Q: The target is an ASCH domain-containing protein from the Fusarium incarnatum-equiseti species complex, possibly one domain of it. Its sequence is: MSQNSDSGAESVKTDILLAIRHEHLAKIISREKNHEYRKYRLNDGVCRLWLYETAHDGGSSSITHIAVIPPNTRHEPGEVPNEPHGIGNEDFNAGVKESKFGYPILELYELESPVTLNELKARWGFNGPPQGRQYVKTELWEDRWGEQGDRSEKVKKVF
The binder is an 85-residue minibinder, and the starting design reads: MTLAEFLADPEYQEAFELFLFPGDDERNPFAPEELLEAFSSFFARAGASARESDELAQRLLAVYEANRDKSDRELVRLLRAEAAR

Predicted structure:
Amino acid sequence: MSQNSDSGAESVKTDILLAIRHEHLAKIISREKNHEYRKYRLNDGVCRLWLYETAHDGGSSSITHIAVIPPNTRHEPGEVPNEPHGIGNEDFNAGVKESKFGYPILELYELESPVTLNELKARWGFNGPPQGRQYVKTELWEDRWGEQGDRSEKVKKVF
Amino acid sequence: MTLAEFLADPEYQEAFELFLFPGDDERNPFAPEELLEAFSSFFARAGASARESDELAQRLLAVYEANRDKSDRELVRLLRAEAAR
């Protein structure tokens, strides 16, 4: 149901939707947070996280950013480098977080046109907010990320 | 598939737990109204009617909010018990 529930639509196996609170997304943007931490291991080859900012604390209920992660780095506790410092890194290495895997954030892109929850439902086949690690549908990927030659009109590099 | 069969399936149980507790900086990133809709959507994909999905989602949200202080394991247990009623 989660990662295997997109029957009838082609998906890009390199790109995953993830939900995040406004507060934590803001810390990624400021680079205070340099890893994303989750209980689940993302399949090798996944290299982009499409970040759905939830409504919590005034968030937009929209996909607003795409984070680039290494395709094969899945840090386990104790493996996150001491430098650069980042929110949650020390706690993760000490084993106090519930998360089992850490994903270094290498680059961040802001969508020129965010994908609202209403658009997700109207155009991209969603029945509600993204539920865990769903692969991005090919048509949405083409519309908002696209091939390199089209990308500069669709996203702005934050870092 | 019936809702009971869905909830008993190990693949869907794992998906449900990871939906609830993805392990970021807090348990679940959704605001309450989003979580209600996400619960409802989760069960509708198993073939429950919109009405059944909404009713179960409301019951699960109530259990979730009343038991936020419980461990992840205990909260999952309580939510699954409520879903099975």
Which part of the target does it cover, and with what?

A: The site is a mostly polar, charged surface. It includes the target's Arg21, His24, Lys33, Lys39, Lys97 and Lys121, with less polar ground around Ala19, Ile20, Tyr52, Thr54, Ala55 and Pro129. The binder reaches it mainly through the loop from Pro22 to Ala31 and the two helices on either side. In the loop, Asp25 forms a salt bridge with Lys97 and Glu26 one with Arg21, while Pro29 and Phe30 rest against Ala19 and Thr54. In helix 3, Glu34 hydrogen-bonds to the backbone of Ala55, Glu37 pairs with Lys121, and Phe42 lies against Gln131.

Q: How far can these structures and rankings be trusted?

A: They are all computed: no laboratory measurement of affinity supports any pose or ranking here, and whether any of these designs really binds is unknown.

Q: Start with helix 3. The first variant carries two mutations, Ala38Gln and Phe42Thr, both facing the target's Gln131 region. How does it compare with the starting design?

A: It is level with the parent by the score, so the starting design stays the parent. Ala38 offers only a backbone hydrogen bond to Gln131. Gln38 keeps that and adds side-chain hydrogen bonds to the backbone of Pro129 and Pro130. Phe42 loses its broad contact with Gln131, and Thr42 replaces it with a hydrogen bond. One plausible reading is that polar gains offset the lost aromatic surface, though the pair can't be separated.

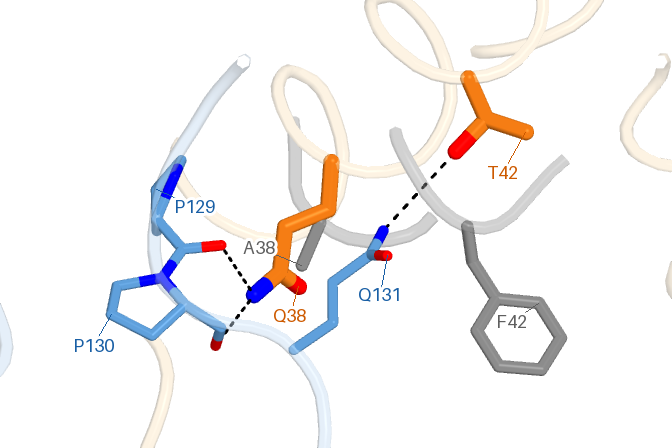
Close-up of Ala38Gln and Phe42Thr near target residues Pro129, Pro130 and Gln131, with the old side chains gray, the new ones orange and the target's residues blue. In every panel, a dashed line is a polar contact in that particular model; only those that persist from model to model count as bonds in the text.

Q: Next, from the same parent, Tyr12Ile in helix 2 comes together with Asp24Pro in the loop. What happens?

A: This variant is inferior by the score, and the parent stays. Residue 12 touches the target's Met1 both before and after. Asp24 sits uncomfortably near the target's Glu36, another negative charge, and Pro24 instead rests against Tyr37 and Lys97. On paper that looks like a gain, so the contacts don't explain the drop, and neither mutation can be singled out.

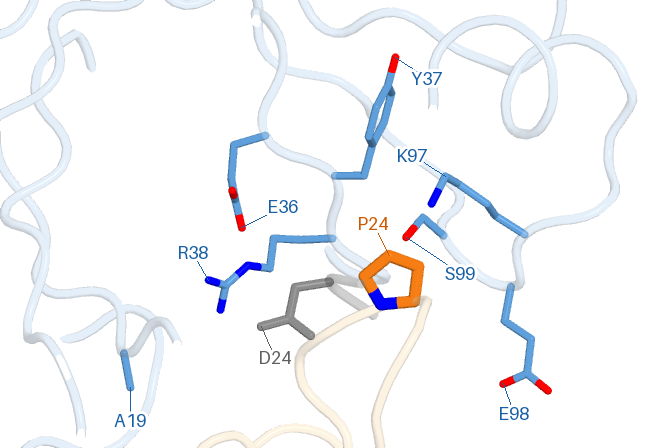
Close-up of Asp24Pro, with Glu36, Tyr37, Lys97 and Ser99 among the target residues drawn.

Q: Now Asp9Asn, in a loop away from the target, joins Pro29Phe in the binding loop. Does the larger side chain at 29 pay off?

A: No, the variant is inferior by the score and the parent is kept. Residue 9 has no steady contact in either form. Pro29 lies against Ala19, Ile20 and Thr54 and makes a backbone hydrogen bond to Thr54. Phe29 keeps that bond and spreads over Ala19, Ile20, Arg21, His24 and Arg38. Meanwhile Gly23, nearby in the loop, loses its backbone hydrogen bond to Ser99. Perhaps the bulky ring disturbs the loop around it, but two mutations arrive together here.

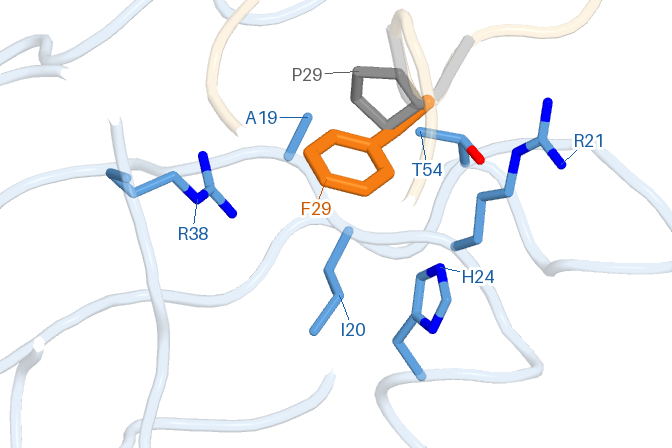
Close-up of Pro29Phe, with target residues Ala19, Ile20, Arg21, His24, Arg38 and Thr54 drawn.

Q: The following variant has one mutation, Arg80Phe in helix 5. Does that residue touch the target at all?

A: It doesn't, in either form, yet the variant is superior by the score and becomes the new parent. Two hydrogen bonds to the target even disappear elsewhere: Gly23 to Ser99, and Arg45 to Gln131. Nothing in the contacts accounts for the gain. An effect within the binder itself is possible, but the contacts can't show one.

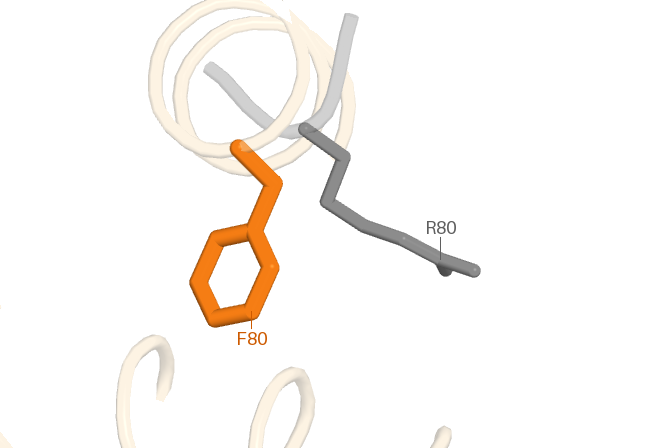
Close-up of Arg80Phe, where no target residue is close enough to be drawn.

Q: With Phe80 in place, consider Glu34Tyr in helix 3. What becomes of that position?

A: This variant is far inferior by the score, so the Phe80 design remains the parent. Glu34 lies against Thr54 and Ala55 and hydrogen-bonds to the backbone of Ala55. With Tyr34 the model finds no placement it can trust, so there are no new contacts to read. As the only mutation, it carries the whole loss. A likely reason is that tyrosine is bulkier and lacks the acid's charge.

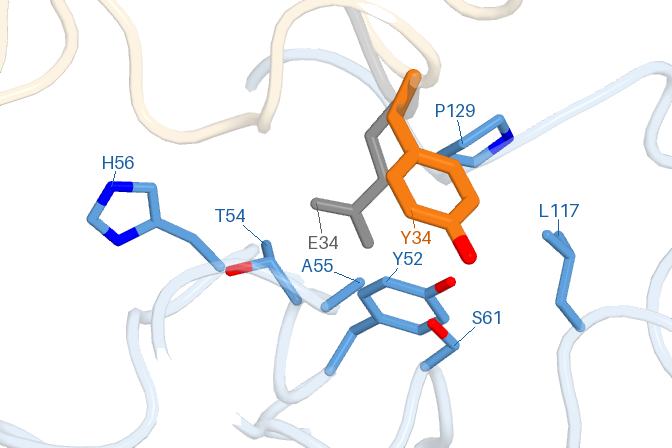
Close-up of Glu34Tyr, with Tyr52, Thr54, Ala55 and Ser61 among the target residues drawn.

Q: Two mutations come next: Phe19Met in helix 2 and Glu26Asn in the loop. Glu26 has a salt bridge to give up. What is the result?

A: The variant is superior by the score and is carried forward as the parent. Met19 rests against Gln131 just as Phe19 does. Glu26 pairs with Arg21 and hydrogen-bonds to His24, but it also sits near the like charge of the target's Glu23. Asn26 gives up the salt bridge, hydrogen-bonds to the backbone of Arg21 and touches Ile20. Asp24 also gains hydrogen bonds to the backbone of Glu98 and Ser99. Relief from the repulsion with Glu23 may help, although the credit can't be divided between the two.

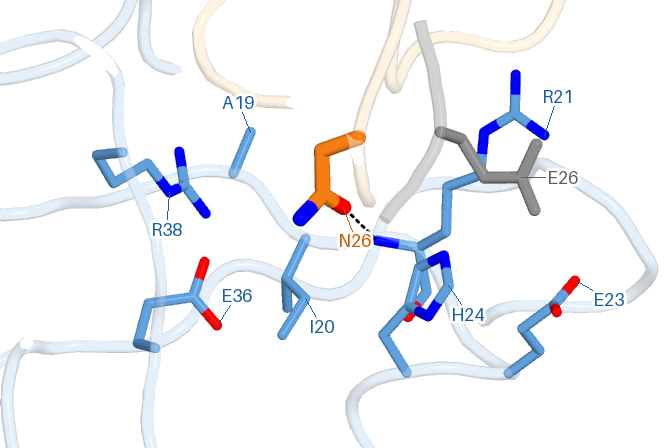
Close-up of Glu26Asn, with Ile20, Arg21, Glu23, His24 and Glu36 among the target residues drawn.

Q: Pro29Phe appears again, this time alone on the new parent. Is the outcome different without a partner?

A: It is far inferior by the score, and the parent is unchanged. This time the loss belongs to Phe29 alone. The ring gains contact with Ile20, Arg21 and Thr54 and keeps the backbone hydrogen bond to Thr54. Around it, Asn26 comes off Ile20 and Asn28 loses its backbone hydrogen bond to Arg21. That again fits the idea that a large side chain here unsettles its neighbors.

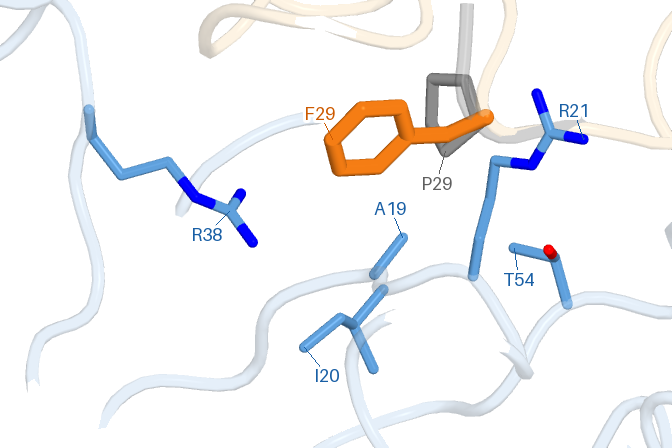
Close-up of Pro29Phe on the later parent, with target residues Ala19, Ile20, Arg21, Arg38 and Thr54 drawn.

Q: What about Arg27Glu with Phe30Leu, both in the same loop?

A: Together they are inferior by the score, and the parent holds. Arg27 contributes a backbone hydrogen bond to Arg21. Glu27 forms a salt bridge with Arg21 instead, but sits near the like charge of Glu23. Phe30 covers Ala19, Thr54 and Pro129, whereas Leu30 reaches only Pro129. The smaller, non-aromatic side chain probably covers too little, though the change at 27 may contribute.

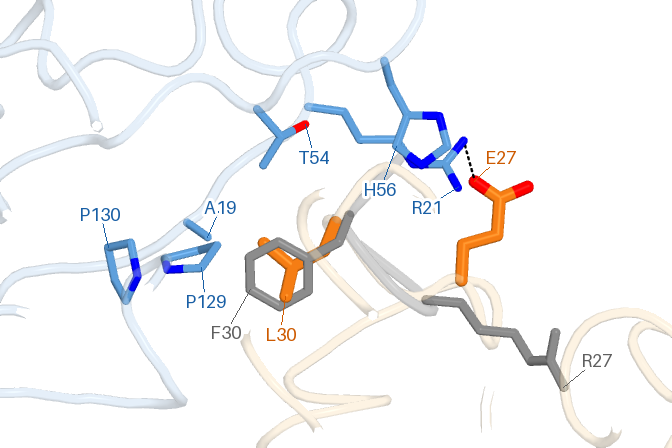
Close-up of Arg27Glu and Phe30Leu, with Ala19, Arg21, Thr54 and Pro129 among the target residues drawn.

Q: And three loop mutations at once: Asn26Pro, Pro29Phe and Phe30Tyr?

A: That variant is inferior by the score, so the parent stays. Pro26 touches Arg21 and His24 but loses the hydrogen bond Asn26 makes to the backbone of Arg21. Phe29 again spreads over Ala19, Ile20, Arg21 and Arg38. Tyr30 keeps the contacts of Phe30 and adds a hydrogen bond to the backbone of Pro130. Elsewhere, Asp25 loses its salt bridge with Lys33. Phe29 is a reasonable suspect, given its result alone, but the three shares remain unknown.

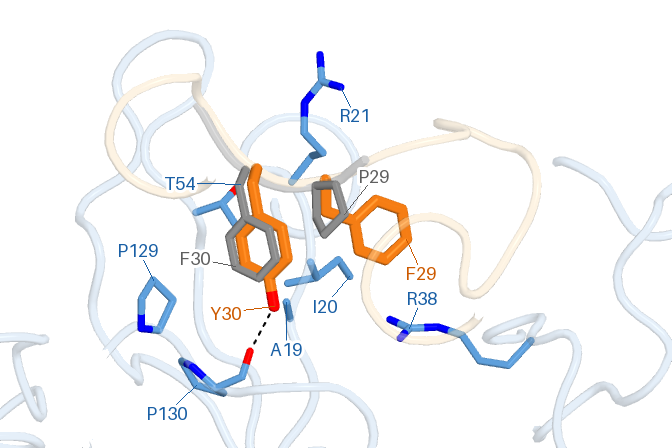
Close-up of Pro29Phe and Phe30Tyr, with Ala19, Ile20, Arg21, Thr54 and Pro130 among the target residues drawn.

Q: Ala31Met stands alone at the end of the loop. Does a longer side chain find more to hold?

A: It does touch more, yet the variant is far inferior by the score and the parent is retained. Ala31 rests against Ala55, and Met31 adds His56. In exchange, Glu34 loses its hydrogen bond to Tyr52 and its contact with Pro129. The extra size probably crowds a spot that suits a small residue.

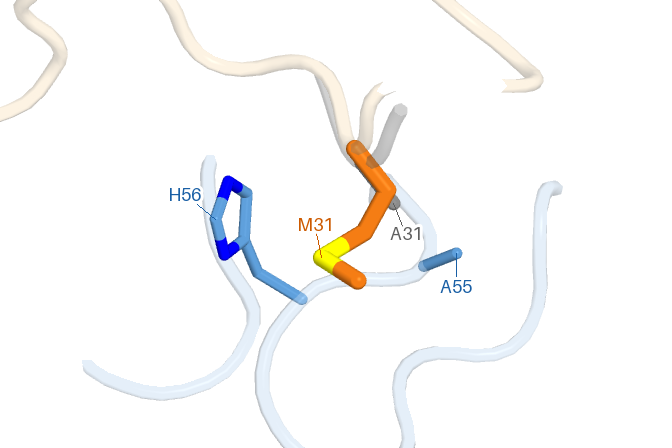
Close-up of Ala31Met, with target residues Ala55 and His56 drawn.

Q: Consider Leu18Asp, Met19Phe and Asn26Pro together. Asp18 would face the target's Lys39.

A: The variant is inferior by the score, and the parent doesn't change. Leu18 lies against Lys39 and Tyr40, while Asp18 touches only Tyr40 and forms no salt bridge with Lys39. The binder's Glu17 makes that pairing instead. Phe19 contacts Gln131 as Met19 does, and Pro26 again lacks the hydrogen bond to the backbone of Arg21. Losing nonpolar surface at 18 may matter, but the three mutations can't be told apart.

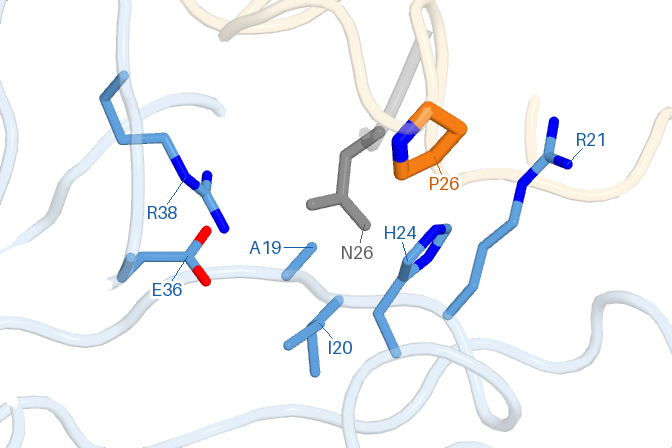
Close-up of Asn26Pro, with Ile20, Arg21, His24 and Glu36 among the target residues drawn.

Q: Another triple: Asn28Lys in the loop, with Ala48Ile and Val76Leu away from the interface. How does it fare?

A: It is superior by the score and becomes the parent. Asn28 makes a backbone hydrogen bond to Arg21, and Lys28 makes one to His56 instead. Residues 48 and 76 have no steady target contact before or after. Nearby, Asn26 gains a hydrogen bond to Glu36, Phe30 a backbone hydrogen bond to His56, and Glu17 a salt bridge with Lys39. These gains fit the better ranking, but they can't be traced to any one of the three.

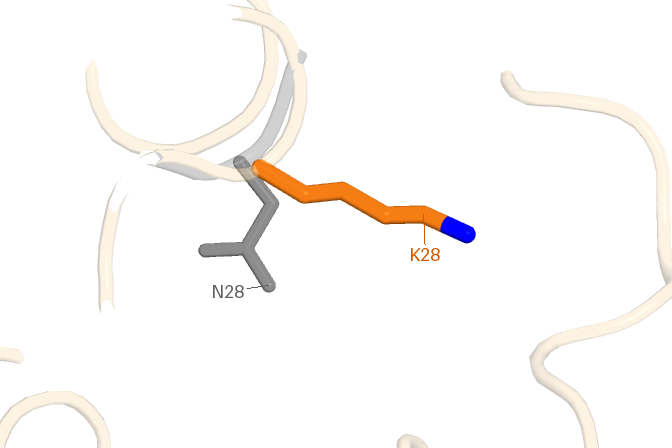
Close-up of Asn28Lys, where no target residue is close enough to be drawn.

Q: On this new parent, Gly23Asp is the sole mutation. What does an acid do there?

A: It leaves the variant far inferior by the score, so the parent is kept. Gly23 has only light contact with Tyr37, Arg38, Lys39 and Ser99. Asp23 lies against Tyr37 and hydrogen-bonds to Ser99, but Asp24 loses its backbone hydrogen bond to Ser99 and Asp25 its salt bridge with Lys33. Any side chain is larger than glycine's, and this one probably costs the neighboring acids more than it adds.

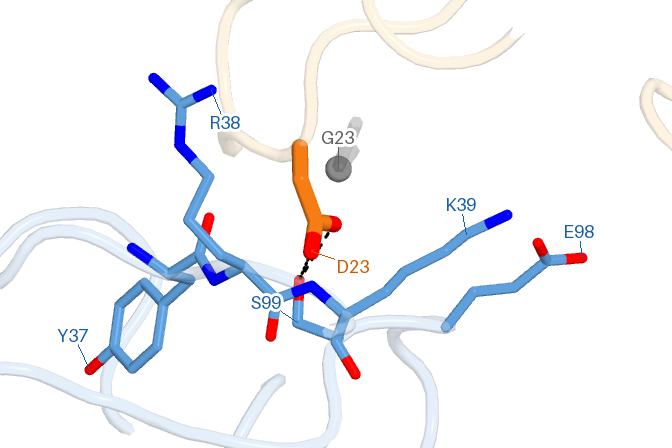
Close-up of Gly23Asp, with target residues Tyr37, Arg38, Lys39, Glu98 and Ser99 drawn.

Q: Asp24Ser, Glu37Lys and Ala44Ser come as a set. What do they change?

A: The set is far inferior by the score, and the parent remains. Asp24 touches Lys97 and hydrogen-bonds to Ser99 and to the backbone of Glu98, despite the like charge of Glu98. Glu37 pairs with Lys121, and Ala44 only grazes Asn127. The variant has no dependable modeled pose, so its new contacts are unknown. Lys37 would bring positive charge toward Lys121, a likely penalty, but the shares can't be separated.

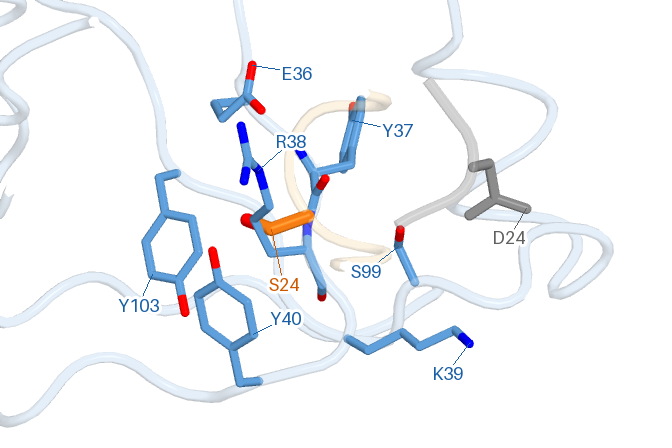
Close-up of Asp24Ser laid onto the earlier design's pose, with Glu36, Tyr37, Lys39 and Ser99 among the target residues drawn.

Q: Then Phe30Tyr returns, now with Glu14Asp in helix 2. Does it do better in this company?

A: No, the variant is far inferior by the score and the parent stands. Glu14 has no steady target contact. Phe30 covers Ala19, Thr54, Pro129 and Gln131 and makes a backbone hydrogen bond to His56. The model can't place the variant reliably, so nothing shows what Tyr30 does. Its added polar group may suit this largely nonpolar patch poorly, but that is tentative with two mutations present.

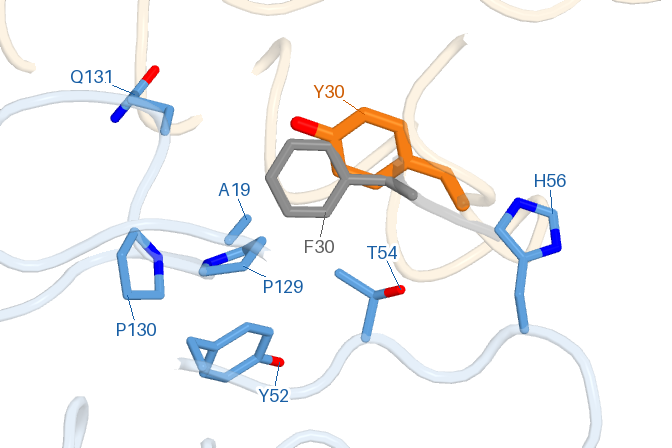
Close-up of Phe30Tyr laid onto the earlier design's pose, with Ala19, Thr54, His56, Pro129 and Gln131 among the target residues drawn.

Q: Pro22Trp, Lys28Gln and Glu37Val make up the next variant. Trp22 could cover much more of the target.

A: It does, and the variant is still far inferior by the score, leaving the parent in place. Pro22 shares a backbone-to-backbone hydrogen bond with Lys39. Trp22 loses it, spreading over the target's Leu18, Arg38, Tyr40, Leu42, Gly132 and Arg133. Gln28 has no steady contact, and Val37 gives up the salt bridge with Lys121 to rest against Pro129. The lost charge pairing is one likely cost among several.

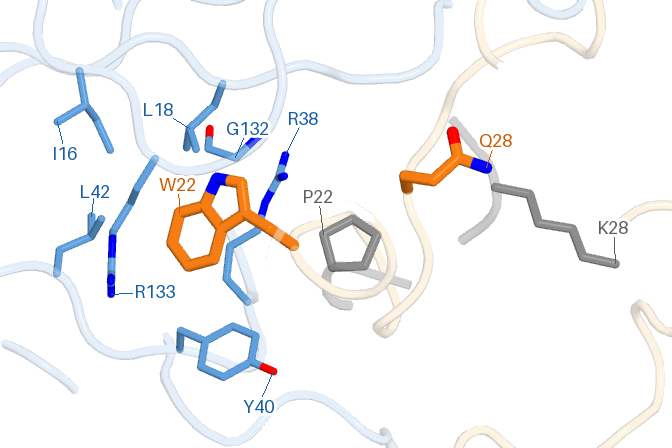
Close-up of Pro22Trp and Lys28Gln, with Leu18, Arg38, Tyr40, Leu42 and Arg133 among the target residues drawn.

Q: Helix 3 again: Glu34Gly with Ser41Asn. What is at stake?

A: A good deal, since the variant is far inferior by the score and the parent is kept. Glu34 hydrogen-bonds to Tyr52, Ser61 and the backbone of Ala55. Ser41 touches Asn127 and hydrogen-bonds to Gln131. No reliable pose emerges for the variant. Glycine has no side chain to replace the acid's hydrogen bonds, which probably hurts, though Asn41 may share in the loss.

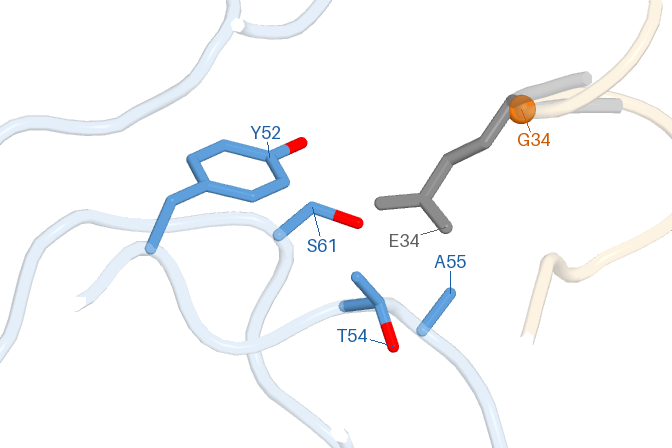
Close-up of Glu34Gly laid onto the earlier design's pose, with target residues Tyr52, Thr54, Ala55 and Ser61 drawn.

Q: And Glu17Val, Phe42Tyr and Arg45Gln, all near the edge of the site?

A: By the score this variant is on a par with the parent, which therefore stays. Val17 loses the salt bridge with Lys39, Tyr42 keeps only slight contact with Gln131, and Gln45 drops the contacts Arg45 has with Gln131 and Gln134. Ala38 gains a backbone hydrogen bond to Gln131. These outer contacts seem to carry little of the predicted binding, at least when changed together.

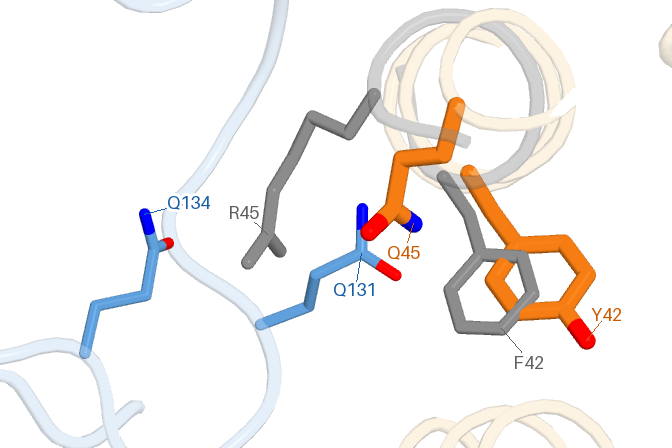
Close-up of Phe42Tyr and Arg45Gln, with target residues Gln131 and Gln134 drawn.

Q: Which design is the overall best, and what separates it from the start?

A: The best is the parent that emerges with Lys28. It carries Phe19Met, Glu26Asn, Asn28Lys, Ala48Ile, Val76Leu and Arg80Phe, and is far superior to the start by the score. Its predicted interface is modeled with confidence. The full sequence is: MTLAEFLADPEYQEAFELMLFPGDDNRKPFAPEELLEAFSSFFARAGISARESDELAQRLLAVYEANRDKSDRELLRLLFAEAAR

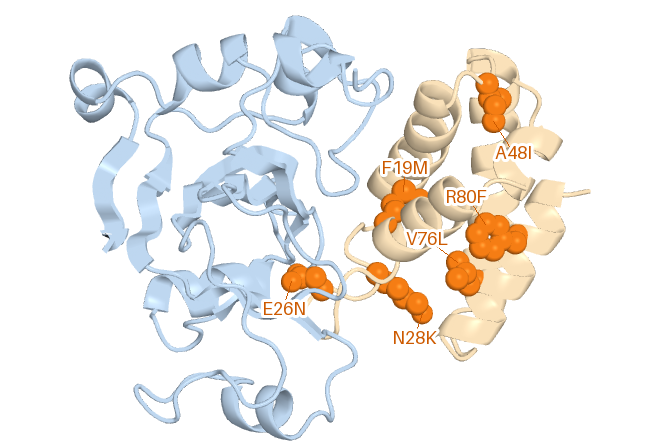
The whole final complex, with the target pale blue, the binder pale orange and the side chains that differ from the start shown as orange spheres.

Q: What, then, does this target want from a binder?

A: The predictions favor a compact loop held by many small, specific contacts. Position 23 should stay glycine and position 31 alanine, since a larger residue alone at either is far inferior. Position 29 should stay proline: phenylalanine fails there alone and in company, even while touching more of the target.

Position 34 calls for glutamate, which reaches Tyr52, Ser61 and Ala55. Tyrosine alone is far inferior, and glycine falls as far beside a second mutation. Phenylalanine looks best at 30, against Ala19, Thr54 and Pro129, though leucine and tyrosine are tried only in combinations. With the same caution, the predictions favor acids at 24 and 37, near Lys97 and Lys121, a nonpolar residue at 18, and asparagine rather than proline at 26.

The rim is more forgiving. Changes at 17, 38, 42 and 45 leave the ranking level in the sets tried. Mutations away from the target can matter too, as Arg80Phe shows, for reasons the contacts don't reveal. Above all, the predictions warn against bulk in the loop: added contact there doesn't make up for disturbed neighbors.